Q: What surface does this nanobody cover on its target, the peptidase C39 domain of the leukotoxin translocation ATP-binding protein LktB from Mannheimia haemolytica?

Target: MEANHQRNDLGLVALTMLAQYHNISLNPEEIKHKFDLDGKGLSLTSWLLAAKSLALKAKHIKKEISRLHLVNLPALVWQDNGKHFLLVKVDTDNNRYLTYNLEQDAPQILSQDEFEACYQGQLILV

Starting nanobody: QVQLVESGGGMVQPGGSLRLSCAASGFKISKSEMSWVRRAPGKGPEWVSTIEVFASLKYYADSVKGRFTISRDNAKNTLYLQMNSLKPEDTALYYCARDQTPNLHGFNADYWGQGTQVTVSS

Predicted starting complex, target first:
């Protein structure tokens, strides 16, 4: 059971998807070996170092929901409990958010209330 | 010259299936948001499905979710819509479009084709 949870490191999954979007291939086992220092998934610091090692320009920021339409997307929504997700598109006209649920491996369209309930204010921009 | 050419429409009985194709030229569909939009007789356009550039994420109008599947073949520069379990209310002229819409359920294409007719009747 522990090996399955480590294979589902949501930070590593997100890094792989974002790197691929930027035309950078990575070996997930190599990244895990080098940057997952305690075997419990990438910390914020390790995530940023892994991105830097891939020549991805990544920046951790705090951003209010009302200003998310101003940032470059897709971006990683960083969650302190490790349940990260991707923000792909913001629909300001209808107050909806296209996200990618990394646990379910599926897109979700969230309402304003649903997004407010889970968004903690942290992003990694790539 | 950007061109989009839809095909694969026709008449089918309820419960049947069709696969629509959209051949694109003048741009790479792998680098564009692509959508299917339909227009029933006497009605305005209704968004059906979108495939995003990012991770080829796919999403659908509630009326077609679970029955329709959007896909693309980047090597053939062709967009597809697989339509299963067709209903009479799916009768419409179907367009593929290069989507510039900032919202998720609207439609603001800079290019679309002439459409292909789908008719679902007994």
């Amino acid at each position: 059971m522990e090996a399955n949870h480590q294979r589902n490191d949501l930070g590593l999954v997100a890094l792989t998807m974002l790197a691929q979007y930027h035309n950078i291939s990575l070996n997930p086992e190599e990244i895990k070996h080098k940057f997952d220092l305690d075997g419990k998934g990438l910390s914020l610091t390790s995530w940023l170092l892994a991105a830097k090692s891939l020549a991805l320009k990544a920046k951790h920021i705090k951003k209010e929901i009302s200003r998310l339409h101003l940032v470059n997307l897709p971006a990683l929504v960083w969650q302190d409990n490790g349940k990260h997700f991707l923000l792909v598109k913001v629909d300001t006209d209808n107050n909806r958010y296209l996200t990618y649920n990394l646990e379910q491996d599926a897109p979700q369209i969230l309402s304003q209330d649903e997004f407010e309930a889970c968004y903690q204010g942290q992003l990694i921009l790539v | 010259q950007v061109q989009l050419v839809e095909s694969g429409g026709g008449m089918v009985q309820p419960g049947g299936s069709l696969r629509l194709s959209c051949a694109a030229s003048g741009f790479k569909i792998s680098k564009s948001e692509m959508s299917w939009v339909r227009r029933a007789p006497g009605k305005g356009p209704e968004w059906v499905s979108t495939i995003e550039v990012f991770a080829s994420l796919k999403y659908y109008a509630d009326s077609v979710k679970g029955r329709f599947t959007i896909s693309r073949d980047n090597a053939k520069n062709t967009l597809y819509l697989q339509m299963n379990s067709l209903k009479p209310e799916d009768t419409a002229l179907y367009y593929c479009a290069r989507d510039q819409t900032p919202n998720l359920h609207g439609f603001n294409a800079d290019y679309w084709g002439q459409g292909t007719q789908v008719t679902v009747s007994s």

A: It covers a set of strands bearing both hydrophobic and charged side chains, together with a neighboring helix. All structures and binding changes here are computed predictions, not measurements. Residues are numbered sequentially along each chain, not by an antibody scheme.

Binder F54, in CDR2, sits among target M17, L18, Y21, P74, L86 and V88. Binder E33 and E52 form salt bridges with target K89, while binder L57, Y59 and L104 lie against the strands. Each mutant is made from, and compared with, the best design so far, called the parent.

Q: What does A55R+N103S do?

A: It is predicted to be neutral, so the parent stays. In CDR2, R55 rests on target M17, which alanine only grazed, and in CDR3, S103 gains a backbone hydrogen bond to target K89. Binder F54, however, loses its packing on target M17 and L18, which may cancel those gains.

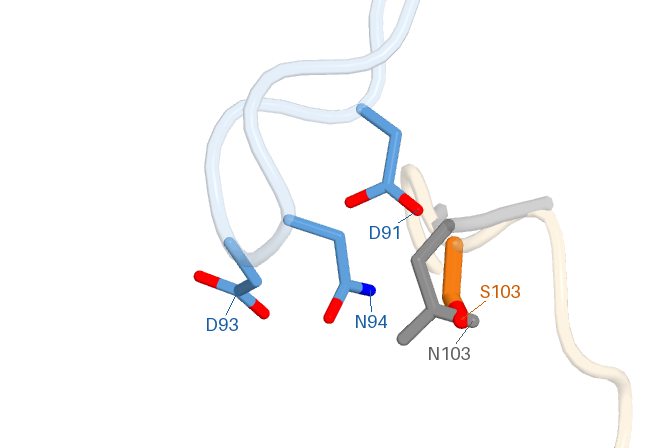
N103S near target D91, D93 and N94, with the old side chain gray, the new one orange and target residues blue. These views use one predicted model apiece and draw its polar contacts as dashes; some don't hold up in repeat predictions, and the text doesn't count them.

Q: How about Q100G+P102G?

A: By the model, this mutant is about as likely to bind as the parent, and it is not kept. These CDR3 positions have little or no target contact before or after, which may explain why they tolerate glycine.

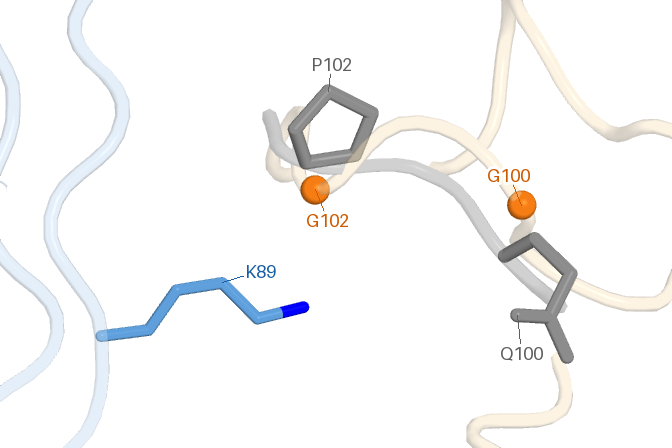
Q100G and P102G with target K89.

Q: And E52I+D99E+A109L?

A: It is predicted to bind far more tightly and becomes the parent. Binder I52 gives up the glutamate's salt bridge to target K89 and packs against target V88, while binder E99, reaching farther than aspartate, now pairs with that lysine. Binder position 109 makes no lasting contact either way.

The nanobody shifts, bringing framework W47 onto target R96 and I109 and letting binder Y59 hydrogen-bond to the backbone of target T99. Covering a hydrophobic spot while still pairing the lysine plausibly helps, though no single substitution can take the credit.

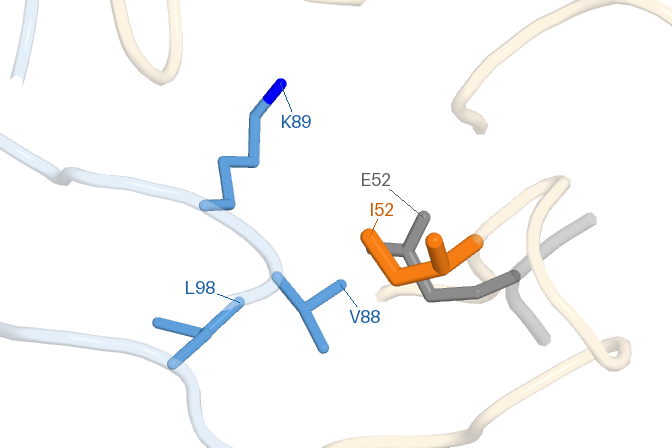
E52I with target V88, K89 and L98.

Q: What happens with E33D+L104I+F107S?

A: The calculation disfavors it, and it is dropped. In CDR1, D33 gains a salt bridge to target K89, but in CDR3, serine gives up the packing of F107 on target K89, D91 and L98. Binder I104 moves onto that patch in a shifted pose, and binder W47 and I52 lose their packing. Those losses may outweigh the new bridge.

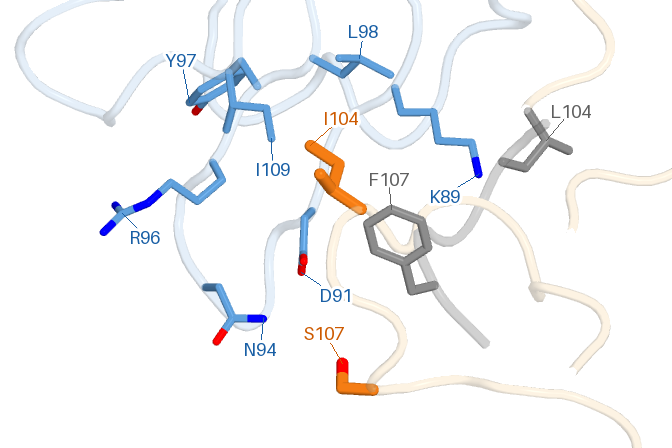
L104I and F107S with target K89, D91, N94, R96, Y97, L98 and I109, the old binder overlaid on the new pose.

Q: What of F54L+A55M+Y59I?

A: It is much less likely to bind, by the model, and the parent stands. No reliable pose emerges, so only the old contacts offer clues. Binder F54 fills the hydrophobic site around target Y21 and L86, and binder Y59 supplies both packing and a hydrogen bond. Losing both rings is a likely cause, though A55M may contribute.

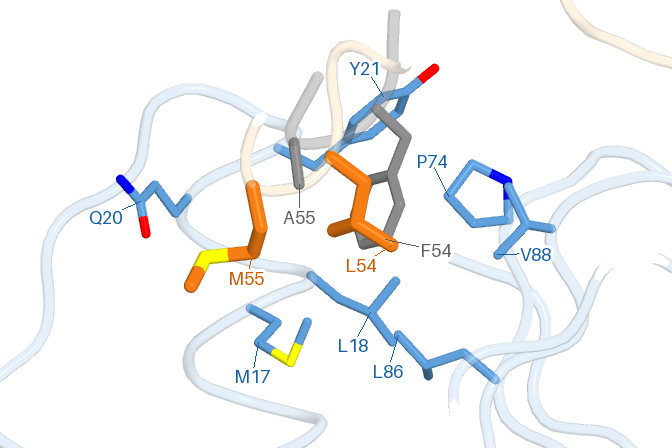
F54L and A55M with target M17, L18, Q20, Y21, P74, L86 and V88.

Q: How does E33F+E99W+P102E fare?

A: It is predicted to be strongly deleterious and is discarded. The model cannot place it with confidence. Bulky aromatics replace both binder acids near target K89, removing the salt bridge from E99 and probably crowding the lysine. The part played by P102E is unclear.

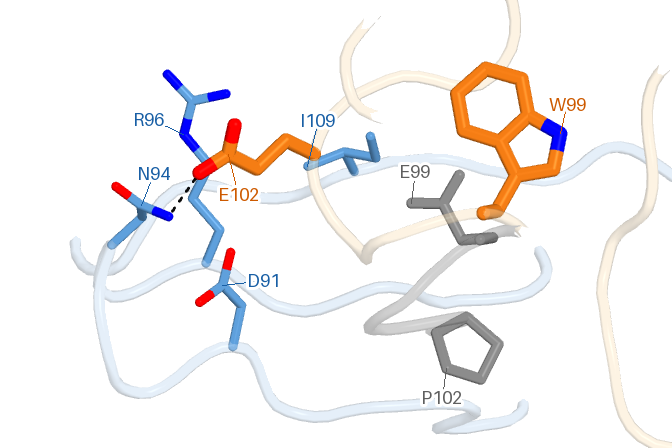
E99W and P102E with target D91, N94, R96 and I109, the old binder overlaid on the new pose.

Q: And E33D+P102G?

A: This is a slightly better predicted binder, and both substitutions carry forward. Binder D33 forms a salt bridge with target K89, which the longer glutamate only brushed. G102 makes little contact, but replacing proline may let CDR3 settle differently: binder N103 gains a hydrogen bond to the backbone of target V71, while binder L104 leaves target V71 and N72.

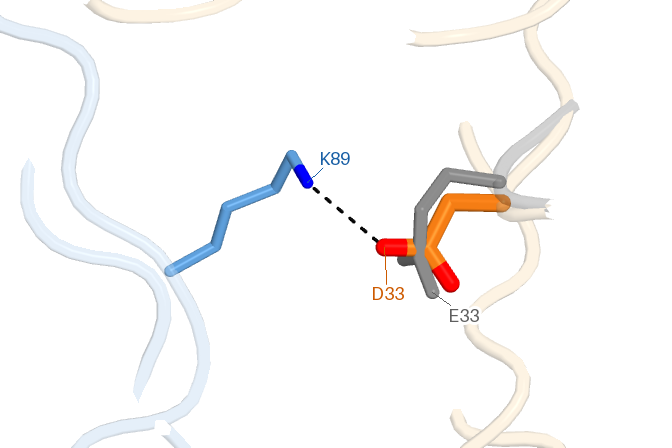
E33D with target K89.

Q: What does L104W+G106R give?

A: The mutant is predicted to bind slightly more weakly and is not kept. Binder W104 spreads over target K89, V90, D91 and L98, where leucine made only glancing contact. Binder R106 pairs with target D91 but also sits near the like charge of target R96. That repulsion, with lost contacts from binder W47, L57 and N103, may offset the gains.

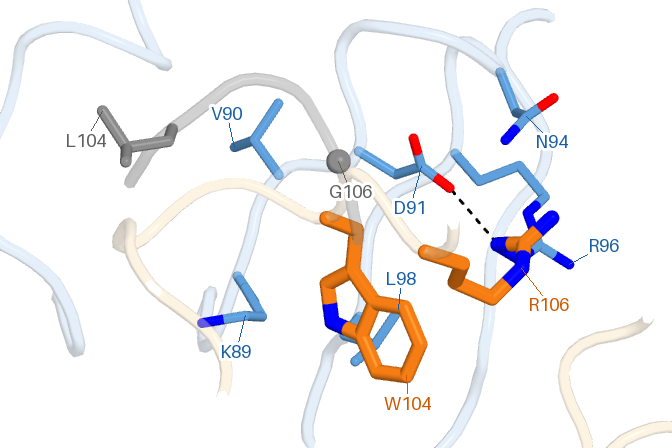
L104W and G106R with target K89, V90, D91, N94, R96 and L98, the old binder overlaid on the new pose.

Q: What about H105L+F107S?

A: The calculation favors it, making it the new parent. Binder position 105 trades a hydrogen bond to target T92 for packing on target K89, D91 and L98, the patch that binder F107 vacates. Binder L105 and N103 both form backbone-to-backbone hydrogen bonds with target V90. Leucine seems to cover the patch while letting the loop lie close. F107S also appears in a disfavored mutant, so its effect may depend on what takes the ring's place.

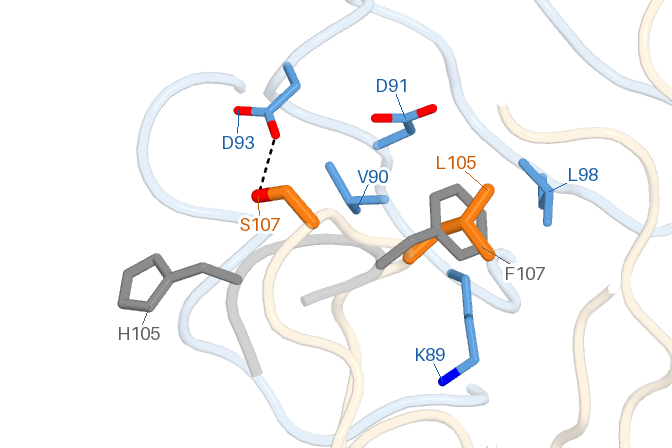
H105L and F107S with target K89, V90, D91, D93 and L98, the old binder overlaid on the new pose.

Q: And D33Y+L105N?

A: It is a far poorer predicted binder, so the parent remains. There is no dependable pose to inspect. Tyrosine removes the charge that pairs with target K89, and asparagine puts a polar amide where leucine lay against target L98. Either could account for the decline.

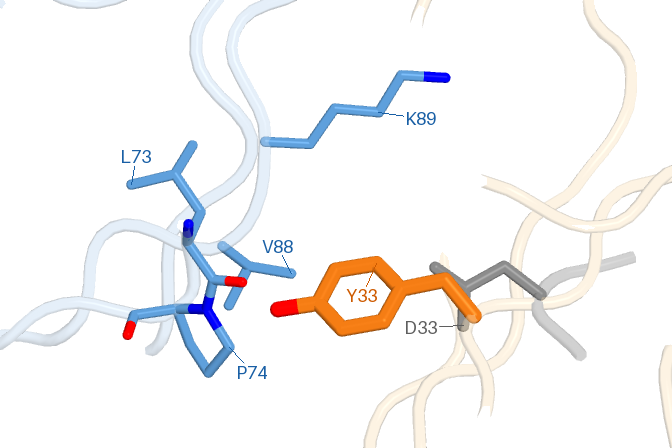
D33Y with target L73, P74, V88 and K89.

Q: How does I52L+Y59V+N103Y compare?

A: Weaker binding is predicted, and it is set aside. In a shifted pose, binder L52 contacts target L98 in place of V88. Binder V59 loses the tyrosine's hydrogen bond to target T99 and most of its packing, while binder Y103 loses the asparagine's bonds to target H69, V71 and V90. The binder appears to loosen its hold on the target backbone in two places.

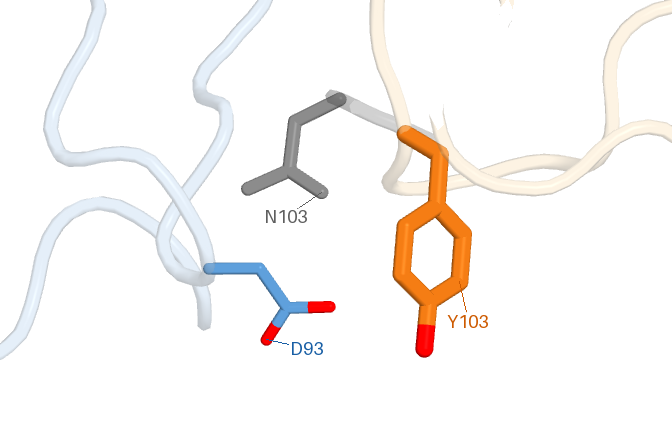
N103Y with target D93, the old binder overlaid on the new pose.

Q: What comes of K28T+L57I+Q100G?

A: It is strongly disfavored by the calculation and is not retained. Local contacts explain little: binder position 28 stays off the target, I57 keeps target Y100 and adds P107, and binder G100 gains a backbone hydrogen bond to target K89. The cost may lie in the shifted pose, which takes binder W47 off target R96 and I109, and binder I52 off target V88.

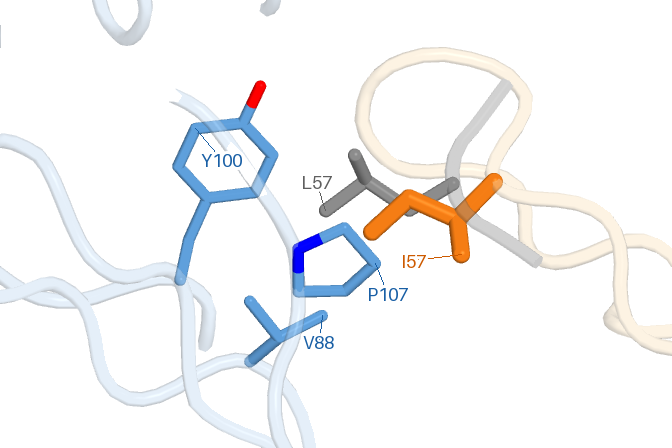
L57I with target V88, Y100 and P107.

Q: And V53A+A55R?

A: The pair is predicted to be deleterious, leaving the parent in place. Binder A53 skims target Y21 as valine did, and binder R55 again rests on target M17. Neither obviously explains the result. Farther away, binder W47 loses its packing on target R96 and I109, and binder Y59 its packing on target T99.

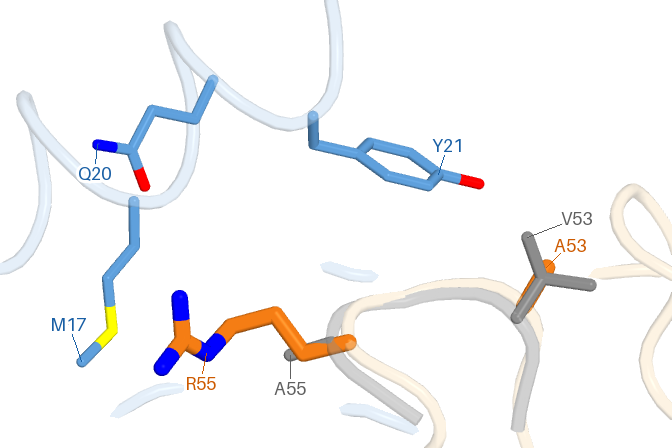
V53A and A55R with target M17, Q20 and Y21.

Q: What does L57V+N103Y do?

A: The model makes it far less likely to bind, and it is dropped. Binder V57 keeps target Y100 and adds P107, but binder Y103 only grazes the surface, where asparagine bonded to the backbone of target H69, V71 and V90. Binder D33 and I52 also lose packing on target K89. The ring may fit poorly in the small amide's site, though its effect is not isolated.

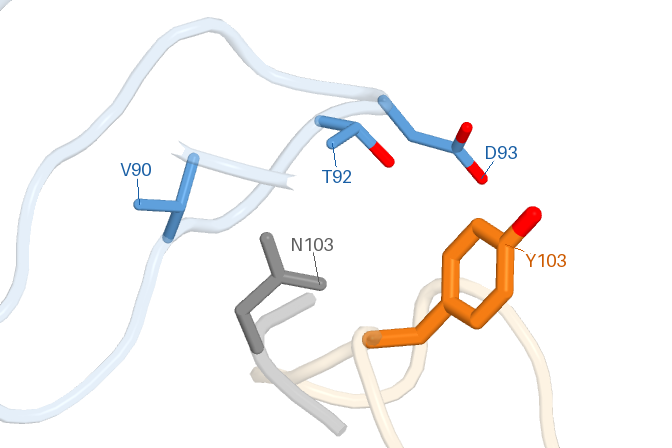
N103Y with target V90, T92 and D93, the old binder overlaid on the new pose.

Q: How about L57I+N103S+L105G?

A: It is predicted to bind much more weakly, so the parent holds. Binder I57 still reaches target Y100, but binder S103 exchanges the asparagine's network for a backbone hydrogen bond to target K89. Binder G105 has no side chain to cover target K89, D91 and L98. The pose shifts, plausibly because two CDR3 anchors go together.

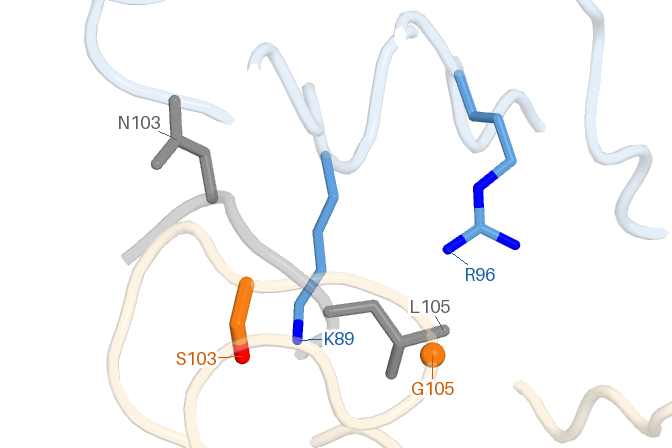
N103S and L105G with target K89 and R96, the old binder overlaid on the new pose.

Q: And D33W+N103M?

A: This is a much poorer predicted binder and is not kept. Its placement is uncertain, but tryptophan cannot replace the salt bridge to target K89, and methionine lacks the amide that suits the backbone of target H69 and V71. Both losses could matter.

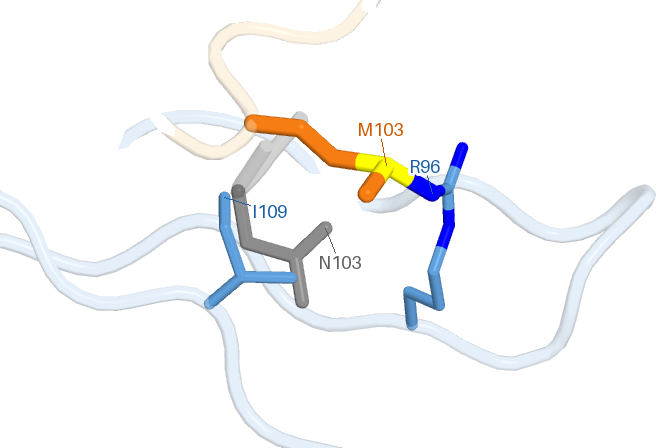
N103M with target R96 and I109, the old binder overlaid on the new pose.

Q: Which design comes out best overall?

A: The one carrying E33D+E52I+D99E+P102G+H105L+F107S+A109L. It has a confidently modelled interface and is predicted to bind far more tightly than the start.

Final nanobody: QVQLVESGGGMVQPGGSLRLSCAASGFKISKSDMSWVRRAPGKGPEWVSTIIVFASLKYYADSVKGRFTISRDNAKNTLYLQMNSLKPEDTALYYCAREQTGNLLGSNLDYWGQGTQVTVSS

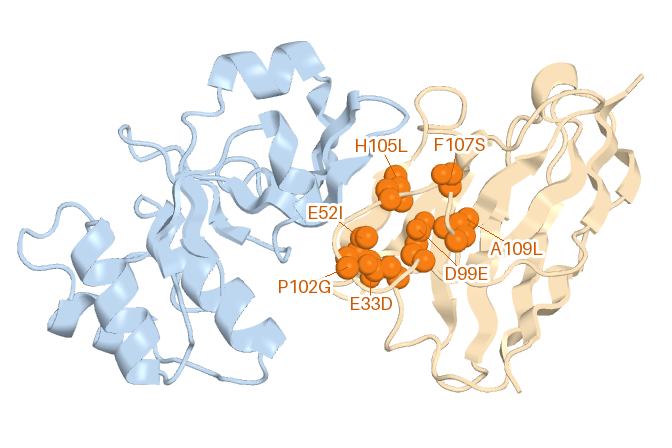
The whole final complex, with the target pale blue, the binder pale orange and side chains that differ from the start as orange spheres.

Q: What does this target want from a binder?

A: The predictions favor an acid beside target K89, here binder D33, with hydrophobic packing around it: binder I52 on target V88, and binder L105 across target K89, D91 and L98. They favor aromatics at binder F54, in the site by target Y21, at binder Y59, along target L98 and T99, and at framework W47, over target R96 and I109. They also favor a CDR3 that hydrogen-bonds to the target backbone, through the small amide of N103 and the main chain of N103 and L105.

The calculation disfavors mutants with aromatics at binder position 33, bulky residues at 103, asparagine or glycine at 105, beta-branched residues in place of L57, or aliphatic replacements for F54 and Y59. Added contacts often fail to help when W47 loses its packing. Because every mutant combines substitutions, these preferences for individual positions remain inferences.